The target was translation initiation factor IF-1: MAKQSAIEQDGVIVEALSNAMFRVELENGHEITAHISGKMRMHYIKILPGDKVRVEMSPYDLSKGRIVFRYK

The starting design was a 75-residue minibinder: SYEVRRELRRILRNGETIHDKRLRRVRGNPRKRRRLLGLLDLAVQLIREIDDVAHVRRIARQLLRRAREVVNAPQ

Modelled complex:
Amino acid sequence: MAKQSAIEQDGVIVEALSNAMFRVELENGHEITAHISGKMRMHYIKILPGDKVRVEMSPYDLSKGRIVFRYK
Amino acid sequence: SYEVRRELRRILRNGETIHDKRLRRVRGNPRKRRRLLGLLDLAVQLIREIDDVAHVRRIARQLLRRAREVVNAPQ
Repeated sequence: MAKQSAIEQDGVIVEALSNAMFRVELENGHEITAHISGKMRMHYIKILPGDKVRVEMSPYDLSKGRIVFRYK
Repeated sequence: SYEVRRELRRILRNGETIHDKRLRRVRGNPRKRRRLLGLLDLAVQLIREIDDVAHVRRIARQLLRRAREVVNAPQ
């Protein structure tokens, strides 16, 4: 398999954790812990419970992902 | 290869049978049931993108472990 984009899922922020980590409930019902992407952190994007987000899933850990976009 | 991934998906189908037993155990808890179904859905999506046997086996082991955590969670 060539290097490809991570699998992406949409979800909603359930809870803010420490150090820019968030609990996210994906649209399919699965719950993960996700960190905010470096790009979003550089742009000072604020993430709050209830925000809809797009997550890149870890290919190695079913319960981890990276938040790459916040929907308006 | 697709043939290797198909064989390993068959191995994960056995794990799906175990997952169905857990779904019965939590059928009175819609939130846990939804979480288990979502967990299985993600595992299947990831495996479809993997062509490394060791990697598929790691995802299969995680699926079983995470499913147990959902069942045993306090809420």

All structures were computer models, and all effects on binding were predicted from them rather than measured.

The first mutant changed the binder from R to L at position 35, L to I at 39 and I to S at 50. R35 had formed a salt bridge with target E31, L39 had rested on target L62, and I50 had no steady partner. It ranked far lower, and the starting sequence remained the working design. No reliable binding arrangement emerged; losing the charge pair was one possible cause.

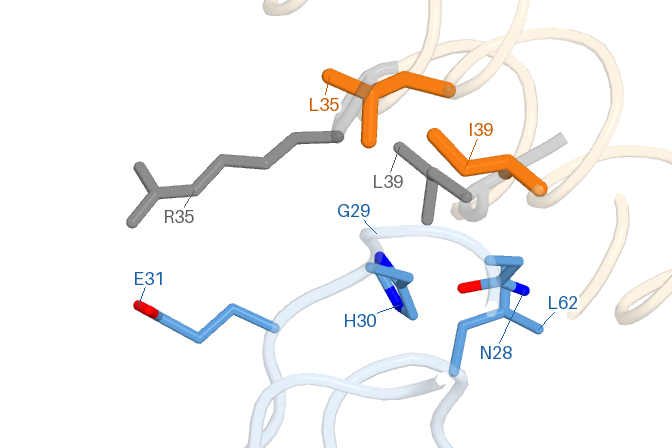
R to L at position 35 and L to I at 39, with old side chains gray, new ones orange, and target N28, G29, H30, E31 and L62 blue. Throughout, dashed lines are the polar contacts of just the one model drawn; some don't hold up in repeat predictions, and the text doesn't count them.

Lysines came next: R to K at positions 35 and 58, and Q to K at 45. R35 had paired with target E31, Q45 had hydrogen-bonded to target Q9, and R58 had grazed target Y60. Predicted affinity fell. K45 leaned on target I7, but the salt bridge and the Q9 bond were gone, suggesting that positive charge alone could not reproduce the earlier polar contacts.

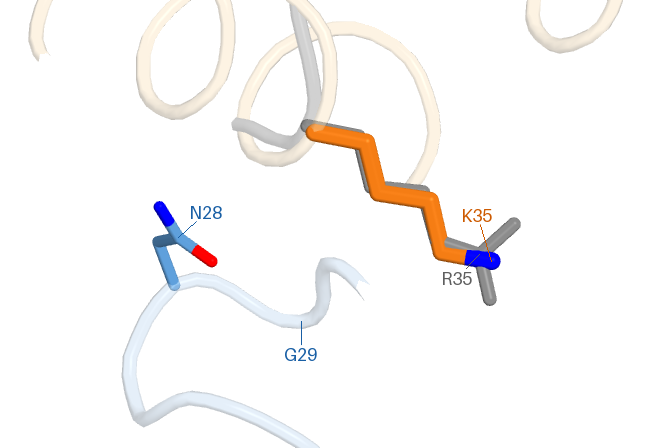
R to K at position 35 near target N28 and G29, with the old binder overlaid on the new pose.

Another mutant combined Q to E at position 45, L to F at 46 and I to V at the non-contacting position 50. Q45 had bonded to target Q9, while L46 had touched target I7 and L62. The set was computed to be unfavorable. F46 reached more of the target and V50 met target Y60, but E45 only brushed the surface, and hydrogen bonds to target Q9, N28 and P59 disappeared. These losses may have outweighed the added packing.

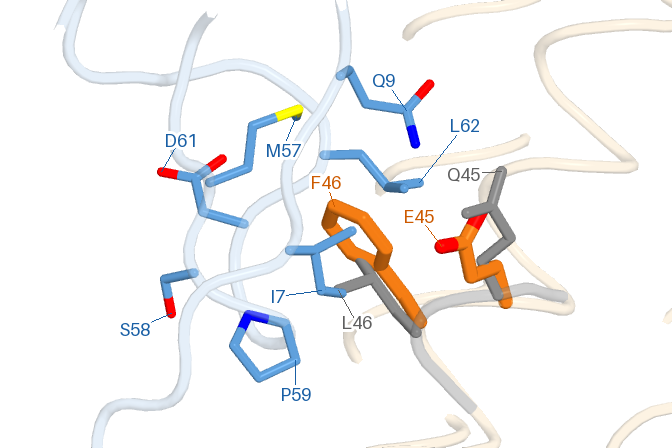
L to F at position 46 and Q to E at 45, among target I7, Q9, M57, P59 and L62.

R to L at position 35 was then paired with L to N at 42 and R to P at 66. The arginines had formed salt bridges with target E31 and D61, and L42 had nestled against target H30, M57 and L62. The predicted effect was strongly negative, and the complex could not be modelled with confidence. A polar residue in a hydrophobic patch and a proline in the third helix were both plausible liabilities.

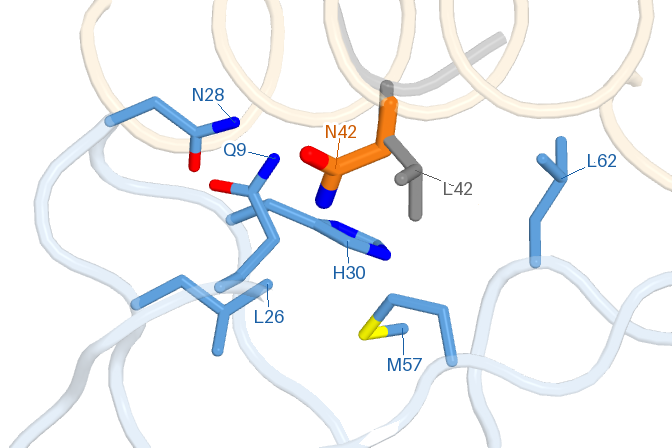
L to N at position 42, overlaid on the earlier pose beside target H30, M57 and L62.

A single edit, R to Y at position 66, replaced the arginine that had paired with target D61 and hydrogen-bonded to target S63. This mutant ranked higher and became the working design. Y66 hydrogen-bonded to target D61 and lay against target L62 and S63. A ring offering both packing and a polar tip probably suited this loop, even though bonds to target N28 and Q9 were lost elsewhere.

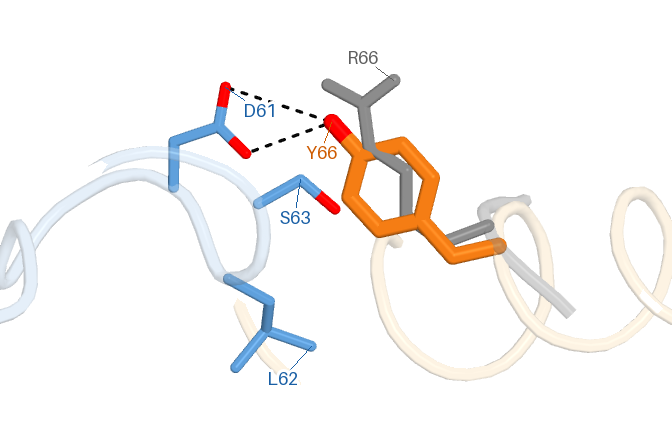
R to Y at position 66, beside target D61, L62 and S63.

The next edits were D to A at position 41, I to L at 59 and Y to N at 66. D41 had grazed target N28, I59 had touched target Y60 and L62, and Y66 had covered target D61 through S63. Predicted affinity fell sharply. A41 had no steady partner, L59 kept only target L62, and N66 made glancing contacts. Asparagine was probably too short to replace the ring, though its effect was not isolated.

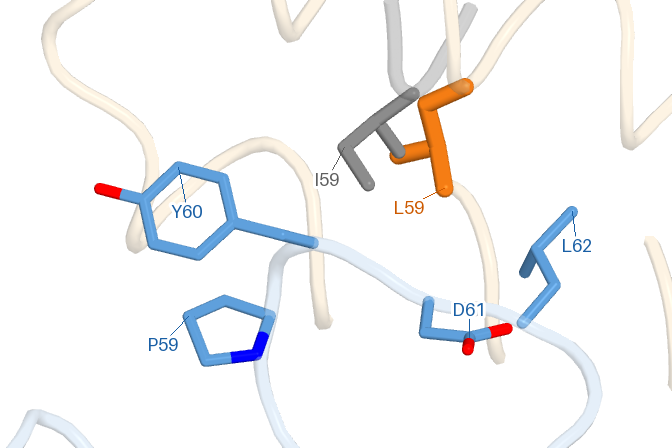
I to L at position 59, facing target P59 through L62.

E to R at position 16 came with L to F at 46 and H to I at 55. E16 had made no lasting contact, L46 had touched target I7 and P59, and H55 had bonded to the backbone of target P59 while resting on Y60 beside it. The combination was computed to be favorable, and all three edits were carried forward. F46 spread across target A6, I7, M57, S58, P59 and L62, and I55 met target P59 and Y60. Bonds to target N28 and Q9 returned, perhaps explaining why phenylalanine fared better in this company than earlier.

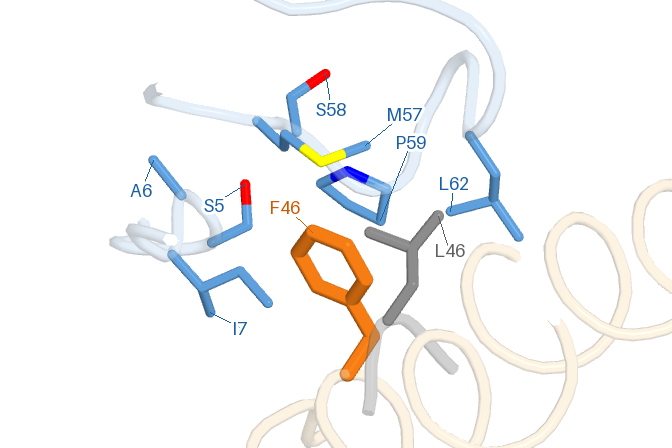
L to F at position 46, among target A6, I7, M57, S58, P59 and L62.

The following mutant carried L to K at position 40, which had no target partner, and F to L at 46, where the ring had filled that broad patch. It ranked far below the working design. L46 reached only target I7 and L62, K40 found no partner, and binder R34 lost its salt bridge to target E25. Reduced packing was the likeliest cause, although K40 may have contributed.

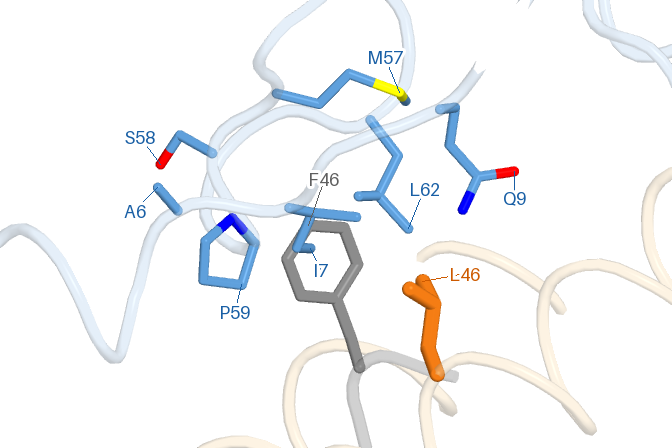
F to L at position 46, facing target I7, M57, P59 and L62.

V to I at position 70 altered a third-helix residue with no steady target contact. The ranking was essentially unchanged, and the edit was not kept. I70 also stayed clear of the target, so its extra carbon presumably mattered little.

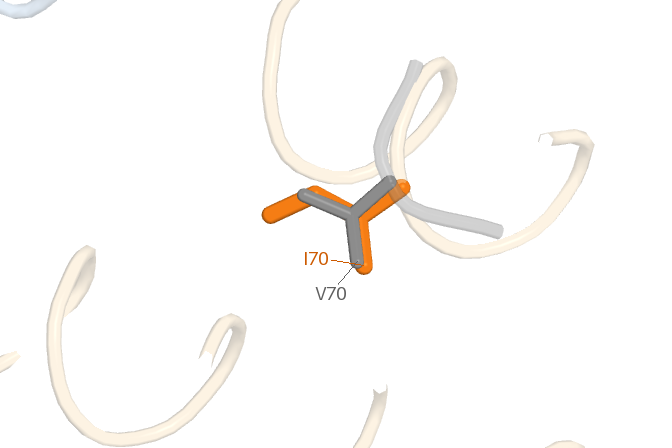
V to I at position 70, with no target residue close enough to draw.

Next were Q to L at position 45, R to M at 58 and Q to H at 62. Q45 had hydrogen-bonded to target Q9, R58 to the backbone of target Y60, and Q62 to the backbone of target P59 and L62. The result was computed to be very unfavorable. L45 and M58 retained packing and H62 only skimmed the loop; the loss of all those hydrogen bonds probably explained the drop.

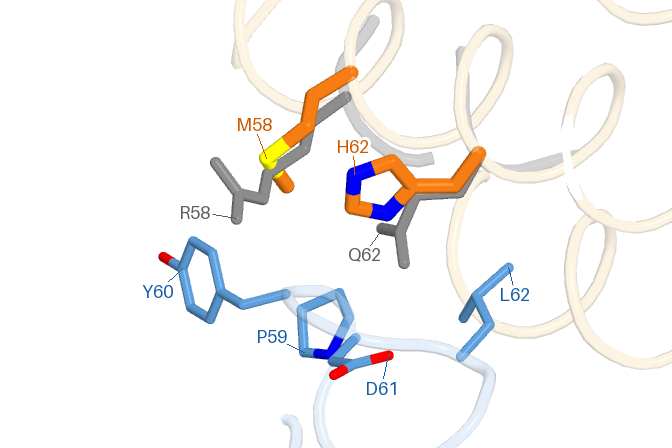
Q to H at position 62 and R to M at 58, along target P59 through L62.

L to R at position 42 and F to W at 46 changed neighbors that had both pressed against target M57 and L62. Predicted affinity fell steeply, with no dependable placement of the binder. The patch may have been unable to accommodate a buried charge, a larger ring, or both.

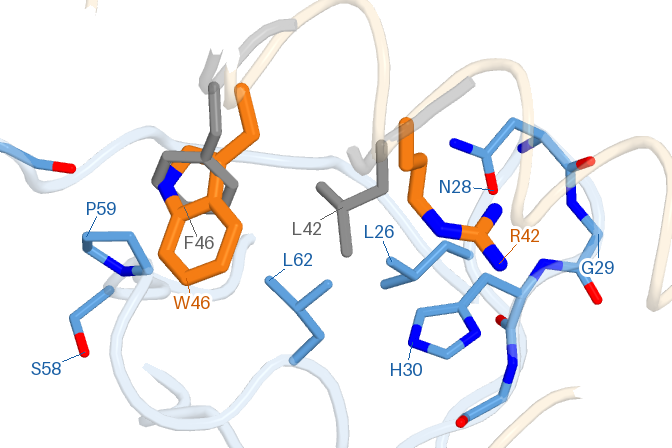
F to W at position 46 and L to R at 42, overlaid on the earlier pose near target H30, S58, P59 and L62.

In another pairing, L to K at position 37 joined L to F at 42. L37 had brushed target N28, and L42 had contacted target Q9, H30, M57 and L62. The mutant ranked far lower. F42 touched target I7 but no longer L62, K37 had no partner, and binder Q45 lost its bond to target Q9. The ring may have crowded its neighbors.

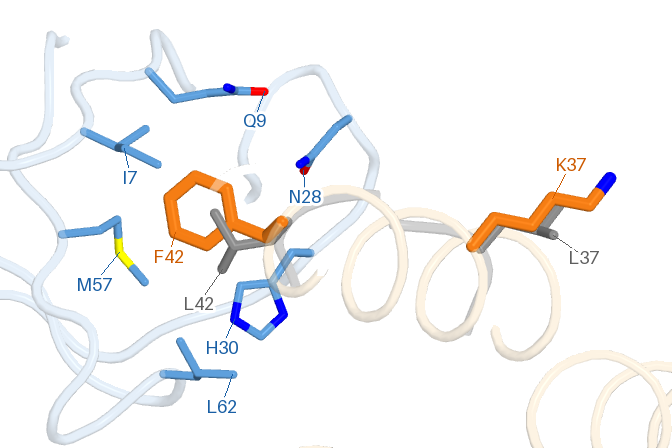
L to F at position 42 and L to K at 37, near target I7, Q9, N28, H30 and M57.

R to H at position 58 was tried with A to S at 67. R58 had lain against target Y60 and bonded to its backbone, while A67 had no steady contact. The predicted effect was positive, and both edits entered the working design. H58 kept the same interactions and S67 added none, so the contacts did not explain the gain.

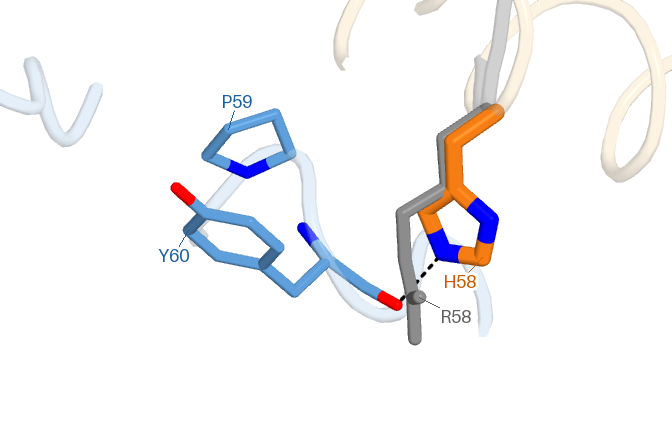
R to H at position 58, beside target P59 and Y60.

A further mutant carried G to T at position 38, L to Q at 39 and E to F at 49. The G38 backbone had hydrogen-bonded to target N28, L39 had touched target H30, and E49 had no steady partner. It was computed to be strongly unfavorable and gave no trustworthy complex. A branched side chain in place of glycine may have blocked the close approach of the second helix.

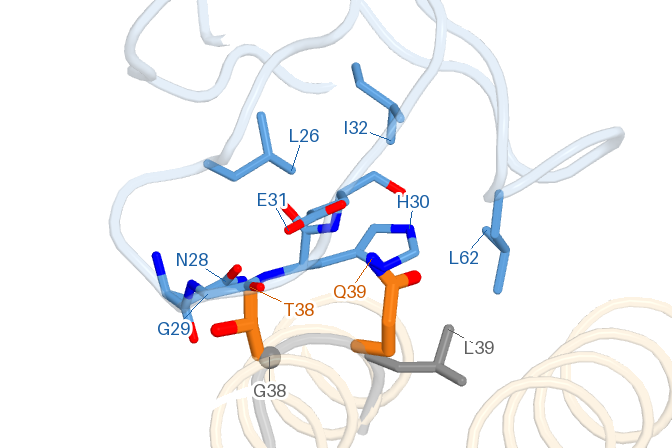
G to T at position 38 and L to Q at 39, overlaid on the earlier pose near target N28, G29 and H30.

Then came L to N at position 39, A to L at 43 and Y to D at 66. L39 had touched target H30, A43 had grazed target L62, and Y66 had engaged target D61 through S63. Predicted affinity fell a long way. N39 hydrogen-bonded to target H30, but L43 found no partner and D66 lost the loop contacts. Aspartate lacked the ring's surface and may have been repelled by target D61.

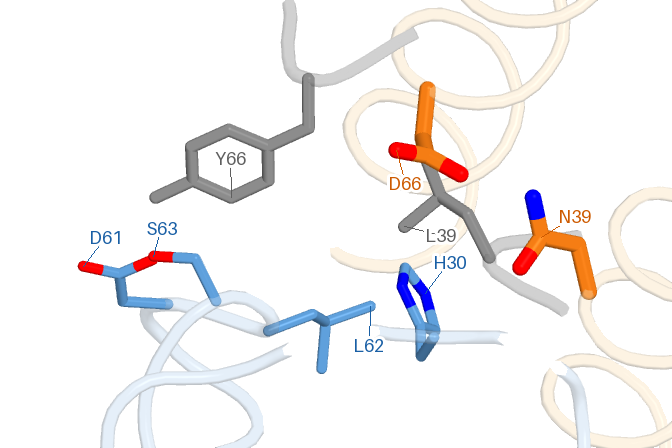
Y to D at position 66 and L to N at 39, near target H30, D61, L62 and S63.

I to S at position 50, on its own, replaced a binder loop residue that had rested on target P59. It ranked about level with the working design and was not adopted. S50 lost that contact, which therefore seemed dispensable.

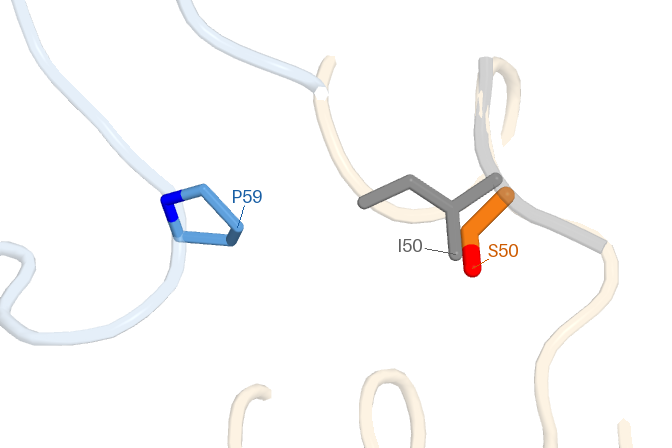
I to S at position 50, beside target P59.

F to M at position 46 was combined with H to R at 58 and Y to R at 66. F46 had filled the patch around target I7 and M57, while H58 and Y66 had bonded to target Y60 and D61, respectively. The predicted effect was negative. M46 touched the same residues and R66 formed a salt bridge with target D61, but R58 lost the backbone bond and R66 missed target L62. Flexible chains may have fitted less snugly than rings.

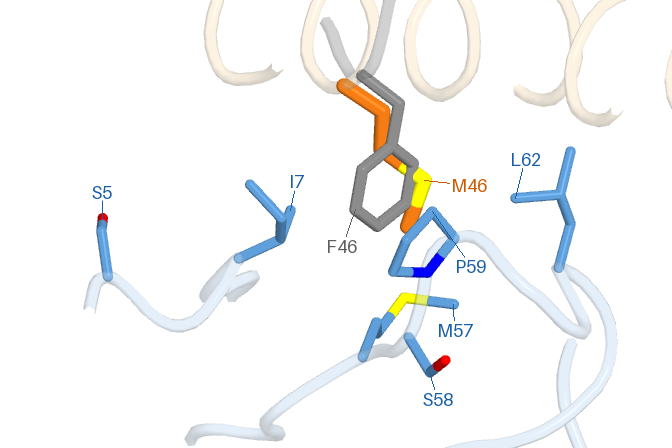
F to M at position 46, among target I7, M57, S58, P59 and L62.

The next mutant brought G to A at position 15, R to N at 35 and V to I at 70. Only R35 had a steady partner, through its salt bridge with target E31. Predicted affinity rose, and all three edits were kept. N35 fitted against target H30 and E31, hydrogen-bonding to the former and to the latter's backbone. It was the likeliest contributor, since I70 alone had been neutral, although A15 might have steadied the first helix.

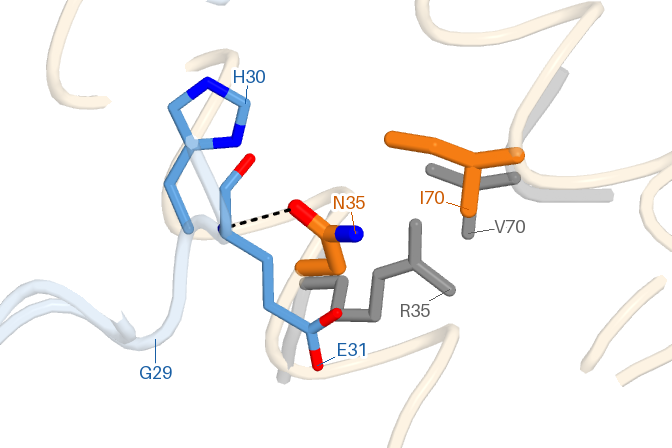
R to N at position 35 and V to I at 70, with target G29, H30 and E31.

N to T at position 35 then changed only the residue bonded to target H30 and E31. The mutant ranked lower, so N35 stayed. T35 merely skimmed target G29 and H30, suggesting that the amide's reach and geometry mattered more than polarity alone.

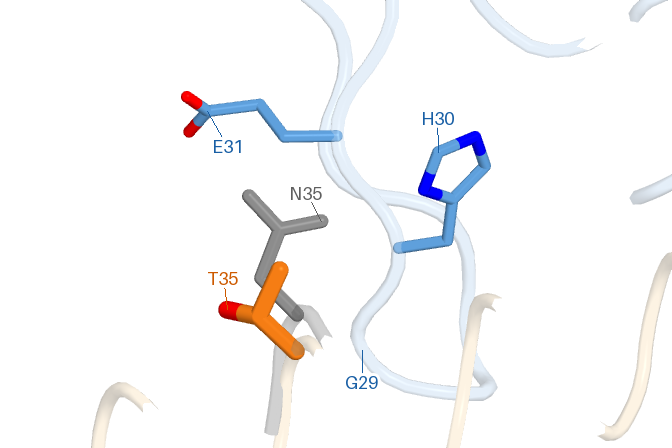
N to T at position 35, facing target G29, H30 and E31.

The best design overall was the working design with A15, R16, N35, F46, I55, H58, Y66, S67 and I70. It ranked far higher than the start, with a confidently predicted interface: SYEVRRELRRILRNARTIHDKRLRRVRGNPRKRRNLLGLLDLAVQFIREIDDVAIVRHIARQLLRYSREIVNAPQ

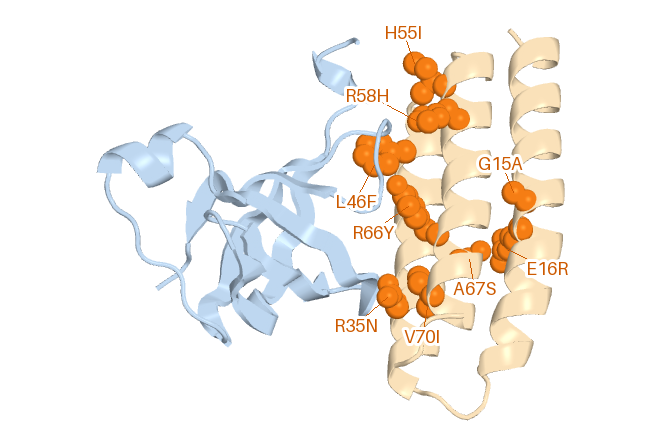
The final complex, with the target pale blue, the binder pale orange and side chains that differ from the start as orange spheres.

The predictions favored a hydrophobic center on the binder's second helix, with L42 and F46 covering target I7, M57 and L62, and F46 extending to target P59. Hydrogen bonds surrounded it, from binder N35 to target H30 and E31, binder G38 and D41 to target N28, and binder Q45 to target Q9. Binder R31 and R34 paired with target E31 and E25, but were never edited. Along the target loop from P59 to S63, the favored third helix offered nonpolar I55 and I59, backbone hydrogen bonds from H58 and Q62, and an aromatic ring with a polar tip at 66. Only Y66 and N35 had their advantage shown by single edits; the other preferences were inferred from combinations.

The predictions disfavored mutants with polar, charged or aromatic residues at 42, a side chain at 38, replacements for F46, threonine at 35 or short polar residues at 66, along with those that gave up the hydrogen bonds of Q45, position 58 and Q62 together.